Engineer: An arginine on a target loop, nestled among the antibody's light-chain residues, is the landmark of this site. The target is an Arm DNA-binding domain-containing protein from Flavobacteriaceae, possibly just one domain of it.

Target sequence: MQTNSTFSVLFFTRKPRGKSKNHSVYARVTINGKCSEISLKRSVSLNNWDSHKGRALGNNEKARVLNLYLDRVYNKFLDCHKQLIEEGISL

Starting Fv, heavy and light: VH: QVQLVQSGAEVKKPGASVKVSCKASGYFSFILGINWVRQAPGQGLEWMGWIDLDDVETNYAQKVQGRVTMTADTSTSTAYMDLRSLRSDDTAVYYCARLTEFVNFLHFFGKDVWGQGTTVTVSS VL: DIVMTQTPLSLSVTPGQPASISCKSSQSLVDSDGYTYLYWYLQKPGQPPQLLIYEASNRASGVPDRFSGSGSGTDFTLKISRVEAEDVGIYYCMQNFDDRPTFGQGTKVEIK

Co-folded model of the target and the binder:
Amino acid sequence: MQTNSTFSVLFFTRKPRGKSKNHSVYARVTINGKCSEISLKRSVSLNNWDSHKGRALGNNEKARVLNLYLDRVYNKFLDCHKQLIEEGISL
Amino acid sequence: QVQLVQSGAEVKKPGASVKVSCKASGYFSFILGINWVRQAPGQGLEWMGWIDLDDVETNYAQKVQGRVTMTADTSTSTAYMDLRSLRSDDTAVYYCARLTEFVNFLHFFGKDVWGQGTTVTVSS
Amino acid sequence: DIVMTQTPLSLSVTPGQPASISCKSSQSLVDSDGYTYLYWYLQKPGQPPQLLIYEASNRASGVPDRFSGSGSGTDFTLKISRVEAEDVGIYYCMQNFDDRPTFGQGTKVEIK
């Protein structure tokens, strides 16, 4: 079955703010060329972030926990997009 | 369109506890987390804390740390705020809200959404 | 916590005249990428707050263009170019720079 809607999610970082020295993790959701960005209220050091993959680097518990969370967030956005298409709701 | 619907008004005595619920419903019910904000009579808005609805991580305001517990049931998209050891100065309207955390194009998933408020009255 | 200070705390405005509300933060709300974590809300009588302005100067969806926000760093202003009866309520600024939101004290806007 072919869809007529484009959908993507990119996880990225923004420079530290407030007291944190770590970068803040954000999601950018793009549907049909329109995007929104949201803070995920998580942080990561830039050295521990793969900007090409949009995931934390490393084989440690902190990286695994963050990457599992990012996978779940992706799936929540994907499910919301599928619901939009199934219900015929345009953005 | 997302709606936040809260439980009804409560009347409590000092020393008791109250648990307020906040159910998310409607189209595009993506809500990463819920903020709890209260407003005492004739006073301004006071942030109490935030809970992630996915992994249930919490962050509490210092003033209520130790007396508040925020929980969520992800299967019903419902957040809860439990405030213990109530005092008369806890009398307030308690709101759950998805505060704006979006940048760019708020119209997408990013409308600021507030519950209708739950009045909690603490009196002897 | 970041302290948000609003002035004035009360305004009485003749319909059709402008109004201006000031909000000052105890530290800069601008991050290293230039994003400003300053928001304006209106709480109409008997209602929960509603978003008016995000990122200091951007109107939220459905907000009339008579509302405008400006400012930088620690000093911010909300302007209503021509106050209408439906604009009555309490206006709050809010910051979310440190993921621990704080609000100003509120500015009550009344007609007359």

Analyst: All structures and outcomes here are predictions, with no measured affinities behind them. Numbering runs sequentially along each chain, not by an antibody scheme. That arginine is target Arg17, and beyond it the heavy chain covers the target's strands and helices.

Engineer: How does heavy p.Phe30Trp + p.Asp54Glu fare?

Analyst: It ranks about level with the start, which we keep. In CDR-H2, the longer Glu54 still touches target Tyr69 and adds salt bridges to Arg72 and Lys76. In CDR-H1, Trp30 retains target Lys76 and Phe77 but loses Cys80. A gain and a loss may cancel, or both may be minor.

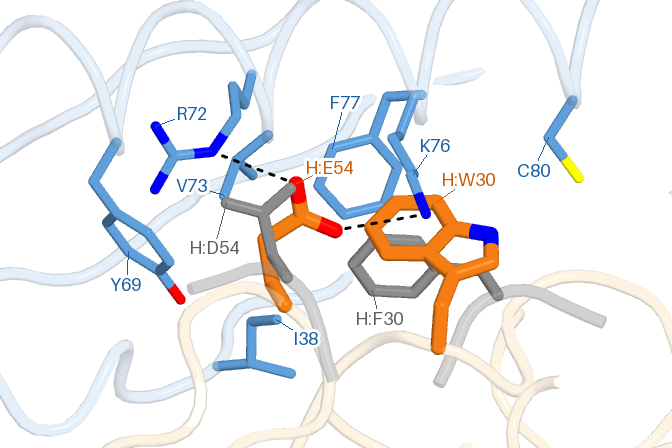
Heavy p.Phe30Trp + p.Asp54Glu, with old side chains gray, new ones orange, and target residues including Tyr69, Arg72, Lys76 and Phe77 blue. The close-ups each come from a single predicted structure, whose polar contacts are dashed; only those that persist from model to model count as bonds in the text.

Engineer: What about light p.Asp98Gln, in CDR-L3?

Analyst: The ranking hardly moves, so the start stays. Asp98 only grazes target Arg17, whereas glutamine hydrogen-bonds to its backbone. That bond may do little more than replace one with water.

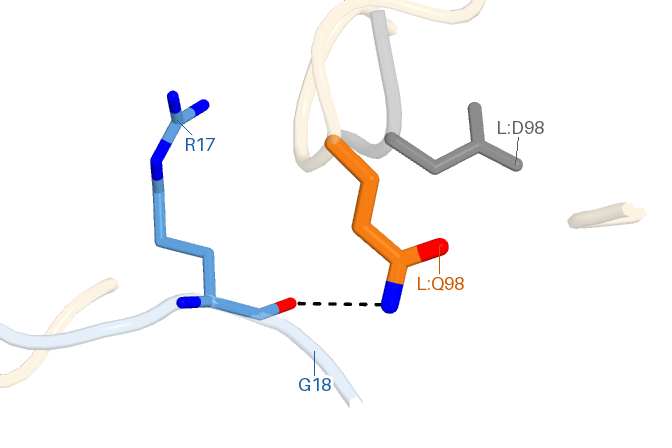
Light p.Asp98Gln beside target Arg17 and Gly18.

Engineer: And heavy p.Leu32Phe + light p.Tyr37Met?

Analyst: That variant is predicted to bind worse and is dropped. Light Tyr37, in CDR-L1, lies against target Arg17 and hydrogen-bonds to it and to Tyr26. Methionine has no hydroxyl and scarcely reaches the arginine. Heavy residue 32 meanwhile trades target Leu40 for Ile38. The lost hydrogen bonds are a plausible cause, but either edit could be responsible.

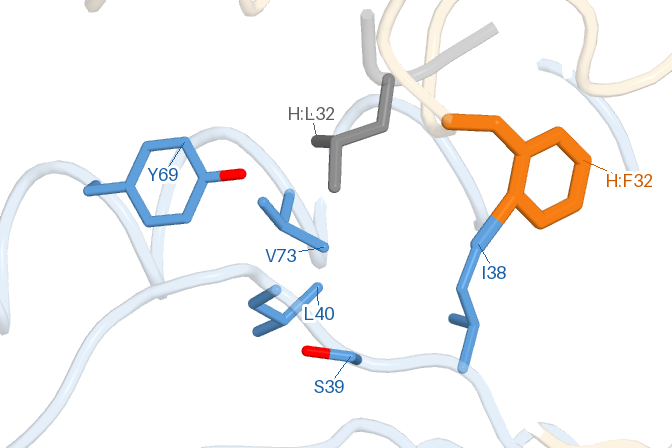
Heavy p.Leu32Phe near target Ile38, Leu40 and Val73.

Engineer: What does heavy p.Glu101Asp do in CDR-H3?

Analyst: It leaves the ranking much the same and is not kept. The shorter acid gives up the salt bridge to target Lys41 and merely brushes Tyr26 and Ser39. Perhaps that bridge is worth little, or new CDR-H1 packing on target Phe77 and Cys80 compensates.

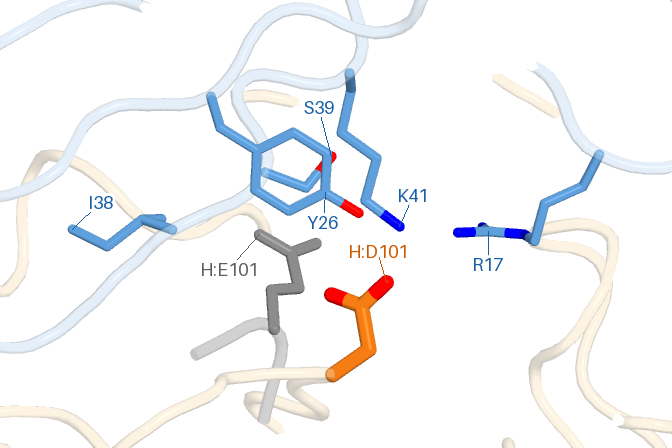
Heavy p.Glu101Asp with target Tyr26, Ser39 and Lys41.

Engineer: How about heavy p.Leu53Pro + p.Asp54Glu?

Analyst: This pair ranks higher and becomes the best design so far. Glu54 keeps target Tyr69 and adds packing and a salt bridge with Arg72, a suitable partner for an acid. Heavy residue 53 has no lasting target contact in either form, though proline may stiffen CDR-H2. Glu54 brings no net gain alongside Trp30, so I cannot credit it alone.

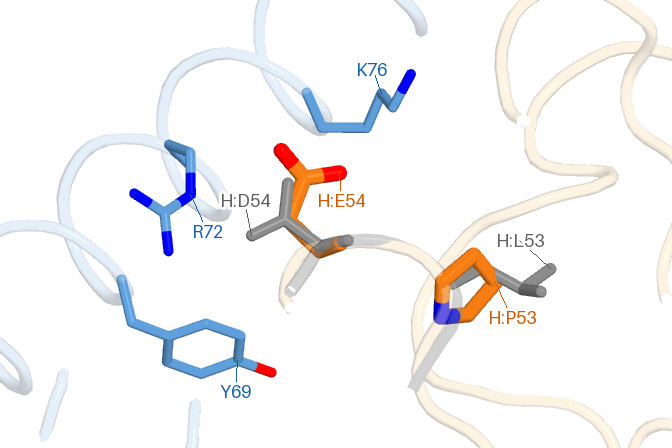
Heavy p.Leu53Pro + p.Asp54Glu near target Tyr69, Arg72 and Lys76.

Engineer: On that design, what comes of heavy p.Phe28Thr + p.Phe108Ile?

Analyst: The calculation disfavors it, so both phenylalanines stay. In CDR-H1, Phe28 rests on target Cys80 and Leu84, while threonine keeps only Cys80. In CDR-H3, residue 108 moves from target Val29 and Ile31 to Leu84 and Leu91. Smaller side chains may cover this hydrophobic surface less well.

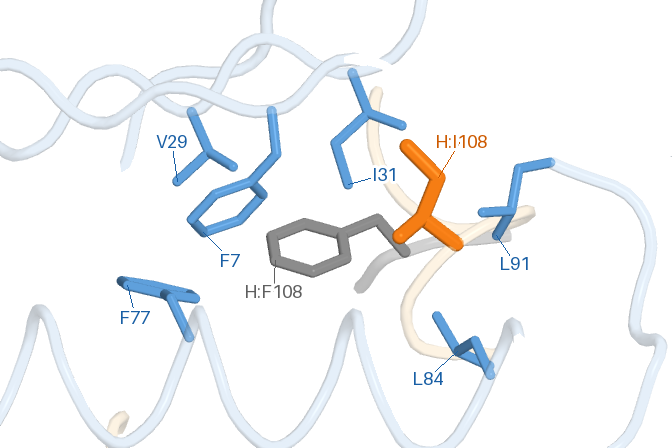
Heavy p.Phe108Ile among target Val29, Ile31, Leu84 and Leu91.

Engineer: What happens with heavy p.Ile31His?

Analyst: It ranks far lower and is discarded. This CDR-H1 isoleucine sits against target Lys76 and Phe77, and histidine holds only the lysine. Heavy Phe108 also leaves target Val29 and Ile31 for Leu84. A polar ring probably suits the surface around target Phe77 poorly.

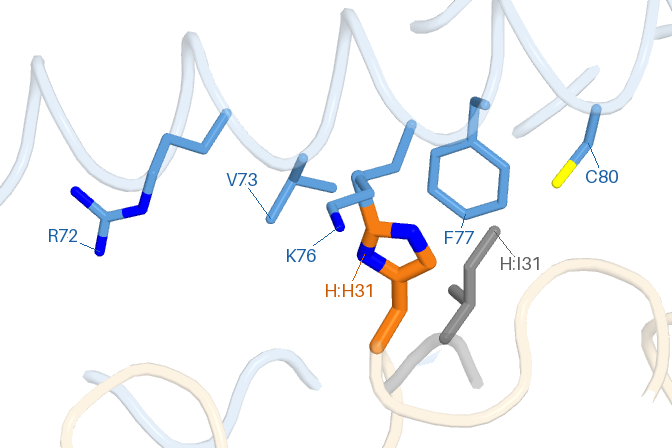
Heavy p.Ile31His facing target Lys76 and Phe77.

Engineer: And heavy p.Phe28Leu + p.Phe108Lys?

Analyst: Predicted binding is worse, and neither edit is kept. Leu28 loses target Cys80 and Leu84. Lys108 abandons target Val29 and Ile31 to touch Ile89 and hydrogen-bond to the Ser90 backbone. Its charge may be unwelcome on the hydrophobic patch, though the edits' effects cannot be separated.

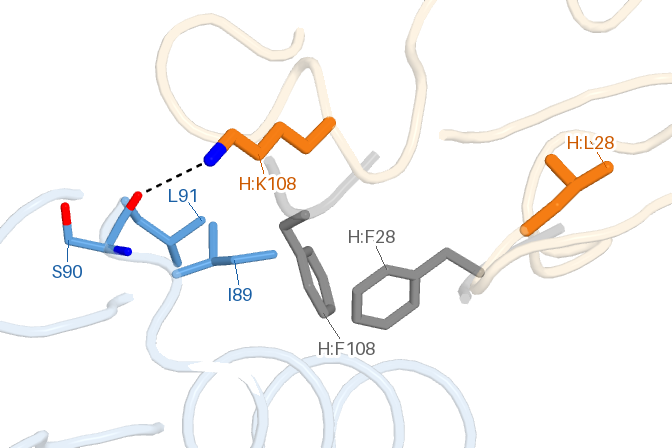
Heavy p.Phe28Leu + p.Phe108Lys with target Ile89, Ser90 and Leu91, the old binder overlaid on the new pose.

Engineer: Where does heavy p.Phe28Gly + p.Thr100Lys land?

Analyst: About even with the best design so far, which stands. Gly28 keeps just a trace of contact with target Cys80, and Lys100 loses threonine's faint touch on target Ile38. Elsewhere in CDR-H3, Phe105 gains a backbone hydrogen bond to target Cys35 and Leu106 reaches target Val29, possibly compensating. So the heavy Phe28 ring looks dispensable here. That hints that the earlier paired losses involve heavy position 108, although Phe108 also sheds contacts in this variant.

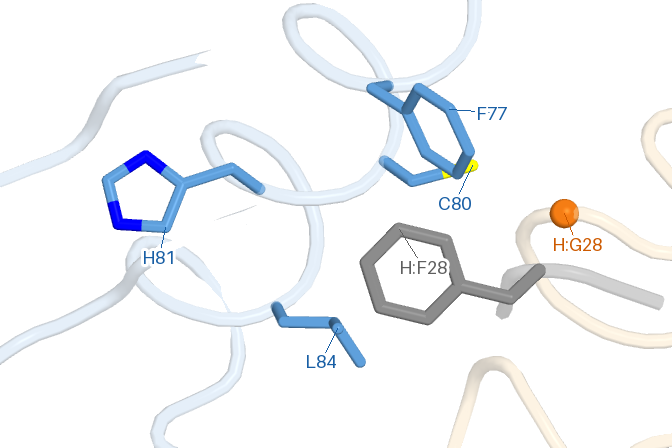
Heavy p.Phe28Gly near target Cys80 and Leu84.

Engineer: What about heavy p.Gly33Phe?

Analyst: It is predicted to bind better and is carried forward. Glycine makes no stable target contact from this CDR-H1 position, while the ring lies against target Leu40 and Lys41. It likely fills vacant space beside the leucine and the lysine's hydrocarbon stem.

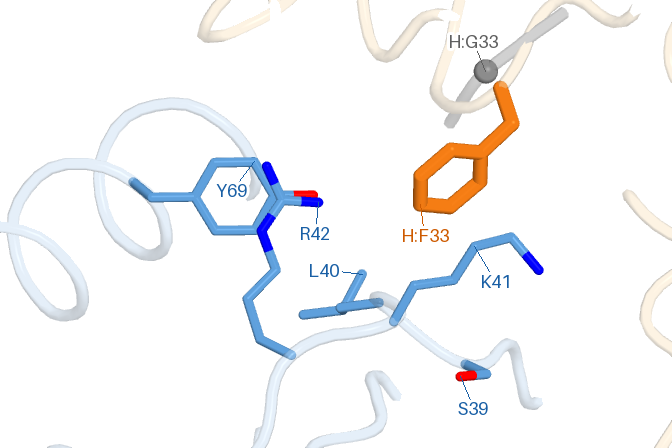
Heavy p.Gly33Phe beside target Leu40 and Lys41.

Engineer: How does heavy p.His107Pro compare?

Analyst: The calculation favors it, so it joins the best design so far. Histidine only skims target Cys35 and Ser36, whereas proline settles against Ser36. Heavy Phe28 also picks up target Gln83, Glu87 and Ile89 as heavy Tyr27 gives up contacts there. Proline may help by restraining CDR-H3 as well as by packing.

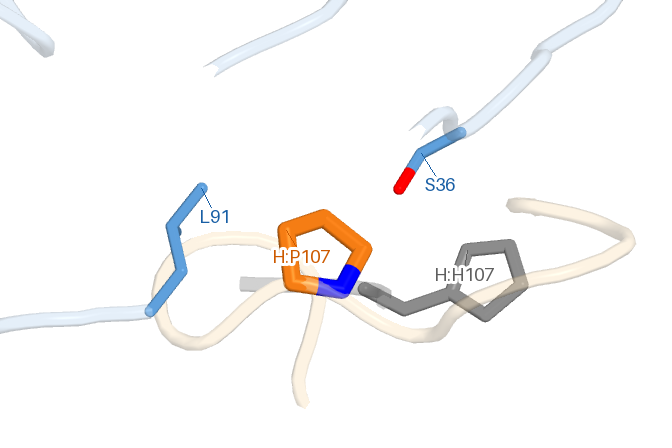
Heavy p.His107Pro with target Ser36 and Leu91, the old binder overlaid on the new pose.

Engineer: And heavy p.Gly110Leu?

Analyst: The rank is essentially unchanged, and glycine stays. Neither residue engages the target from this part of CDR-H3, so the added bulk seems to have nothing to work on.

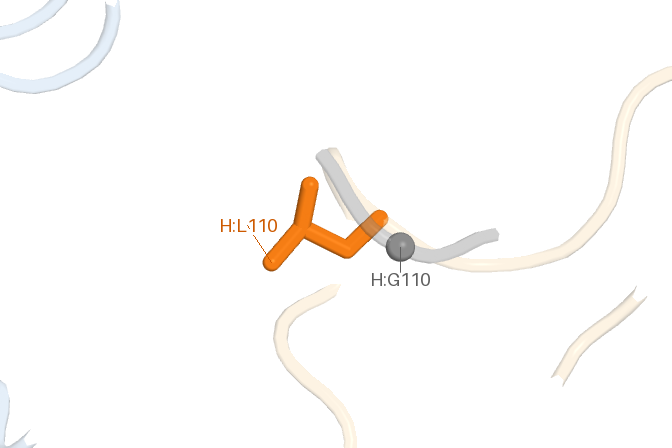
Heavy p.Gly110Leu, with no target residue near enough to draw.

Engineer: What is the result for heavy p.Leu32Pro + p.Phe105Ile?

Analyst: It is predicted to bind far worse and is set aside. Leu32 contacts target Ile38 and Val73, while proline just brushes Tyr69, and neighboring heavy Ile31 loses its backbone hydrogen bond to target Lys76. Phe105 leans on target Lys34 and hydrogen-bonds through its backbone to Cys35 and Ser36; isoleucine retains only a slight touch on Ser36. Distortion of CDR-H1, loss of CDR-H3's pairing with the target strand, or both could explain it.

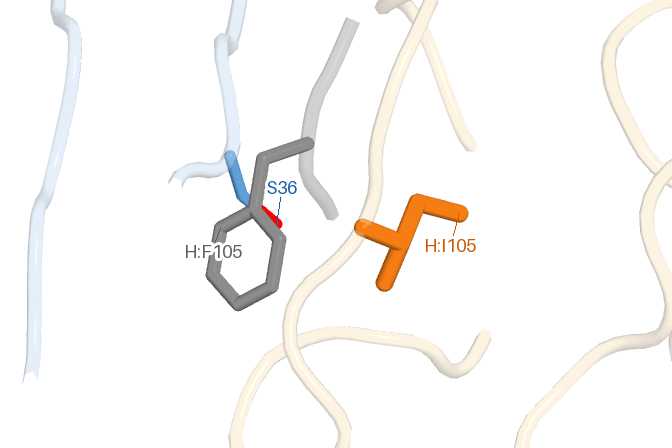
Heavy p.Phe105Ile by target Ser36, the old binder overlaid on the new pose.

Engineer: How does heavy p.Phe109Asn do?

Analyst: It ranks lower, so phenylalanine remains. The ring reaches from CDR-H3 into a hydrophobic cluster of target Ile31, Phe77, Cys80 and Leu84. Asparagine holds none of them, presumably being too small and polar.

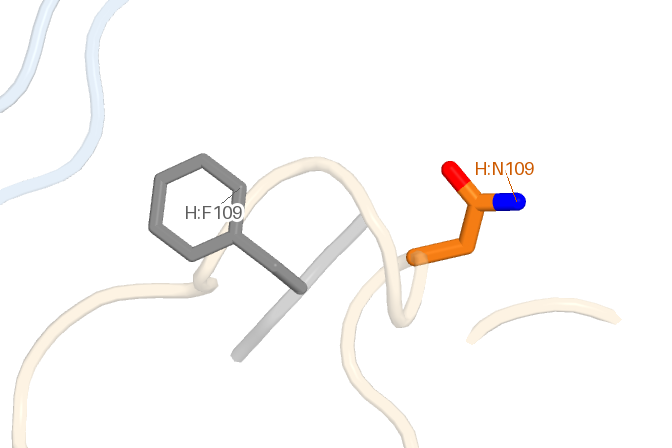
Heavy p.Phe109Asn, the old binder overlaid on the new pose, with no target residue near enough to draw.

Engineer: And heavy p.Phe33Leu?

Analyst: It is strongly disfavored by the calculation and is not adopted. Leucine keeps target Lys41 but loses Leu40, and the binder's pose shifts, with heavy Tyr27 replacing Phe28 against target Gln83 and Ile89. Since phenylalanine outranks both glycine and leucine, the spot seems to need the ring's reach and shape beyond simple hydrophobicity.

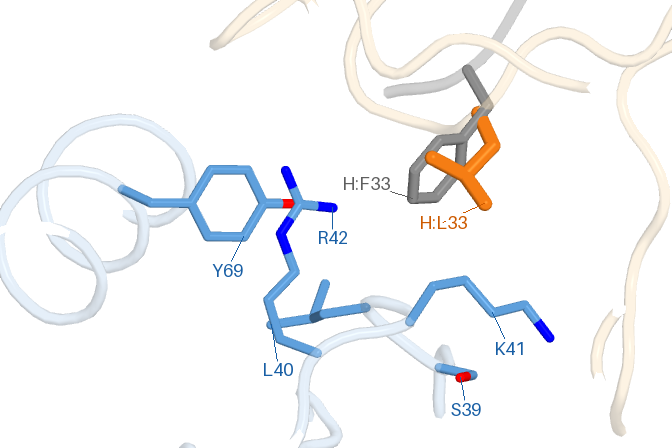
Heavy p.Phe33Leu beside target Leu40 and Lys41.

Engineer: Which design is best overall?

Analyst: The one carrying heavy p.Gly33Phe + p.Leu53Pro + p.Asp54Glu + p.His107Pro, with the light chain unchanged. It ranks far higher than the start, and its interface is predicted with confidence.

Its sequence: VH: QVQLVQSGAEVKKPGASVKVSCKASGYFSFILFINWVRQAPGQGLEWMGWIDPEDVETNYAQKVQGRVTMTADTSTSTAYMDLRSLRSDDTAVYYCARLTEFVNFLPFFGKDVWGQGTTVTVSS VL: DIVMTQTPLSLSVTPGQPASISCKSSQSLVDSDGYTYLYWYLQKPGQPPQLLIYEASNRASGVPDRFSGSGSGTDFTLKISRVEAEDVGIYYCMQNFDDRPTFGQGTKVEIK

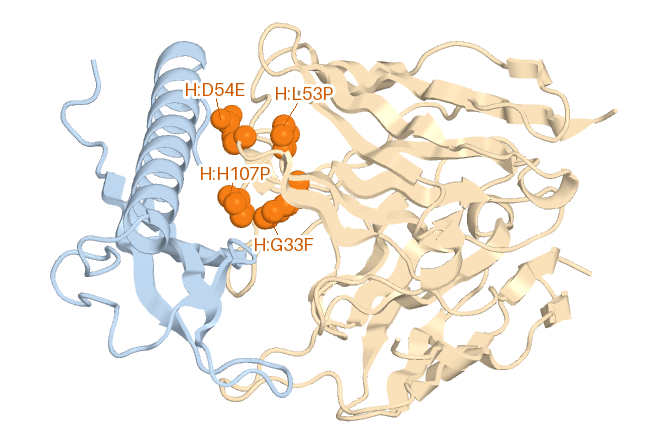
The whole final complex, with the target pale blue, the binder pale orange and side chains that differ from the start as orange spheres.

Engineer: So what does this target want from a binder?

Analyst: The predictions favor hydrophobic heavy-chain side chains across its strands and helices. Single edits support an aromatic ring at heavy 33 against target Leu40 and Lys41, isoleucine at heavy 31 near target Lys76 and Phe77, phenylalanine at heavy 109 in the hydrophobic cluster, and proline at heavy 107. Heavy Pro53 and Glu54 are favored as a pair, and the case for keeping heavy Leu32, Phe105 and Phe108 and light Tyr37 also rests on paired edits.

Around that core, the modelled interface matches acids to the target's bases. Heavy Asp52, Asp55 and Glu57 meet target Arg42, heavy Glu54 meets Arg72 and Lys76, and light-chain aspartates meet Arg14, Arg17 and Lys41. The backbone of heavy Val103 and Phe105 pairs with the target strand at Glu37 and Cys35.

The predictions disfavor polar replacements at heavy 31 and 109 and a smaller side chain at heavy 33. They show no clear reward for an extra hydrogen bond from light 98, or for bulk at heavy 110 that never reaches the target.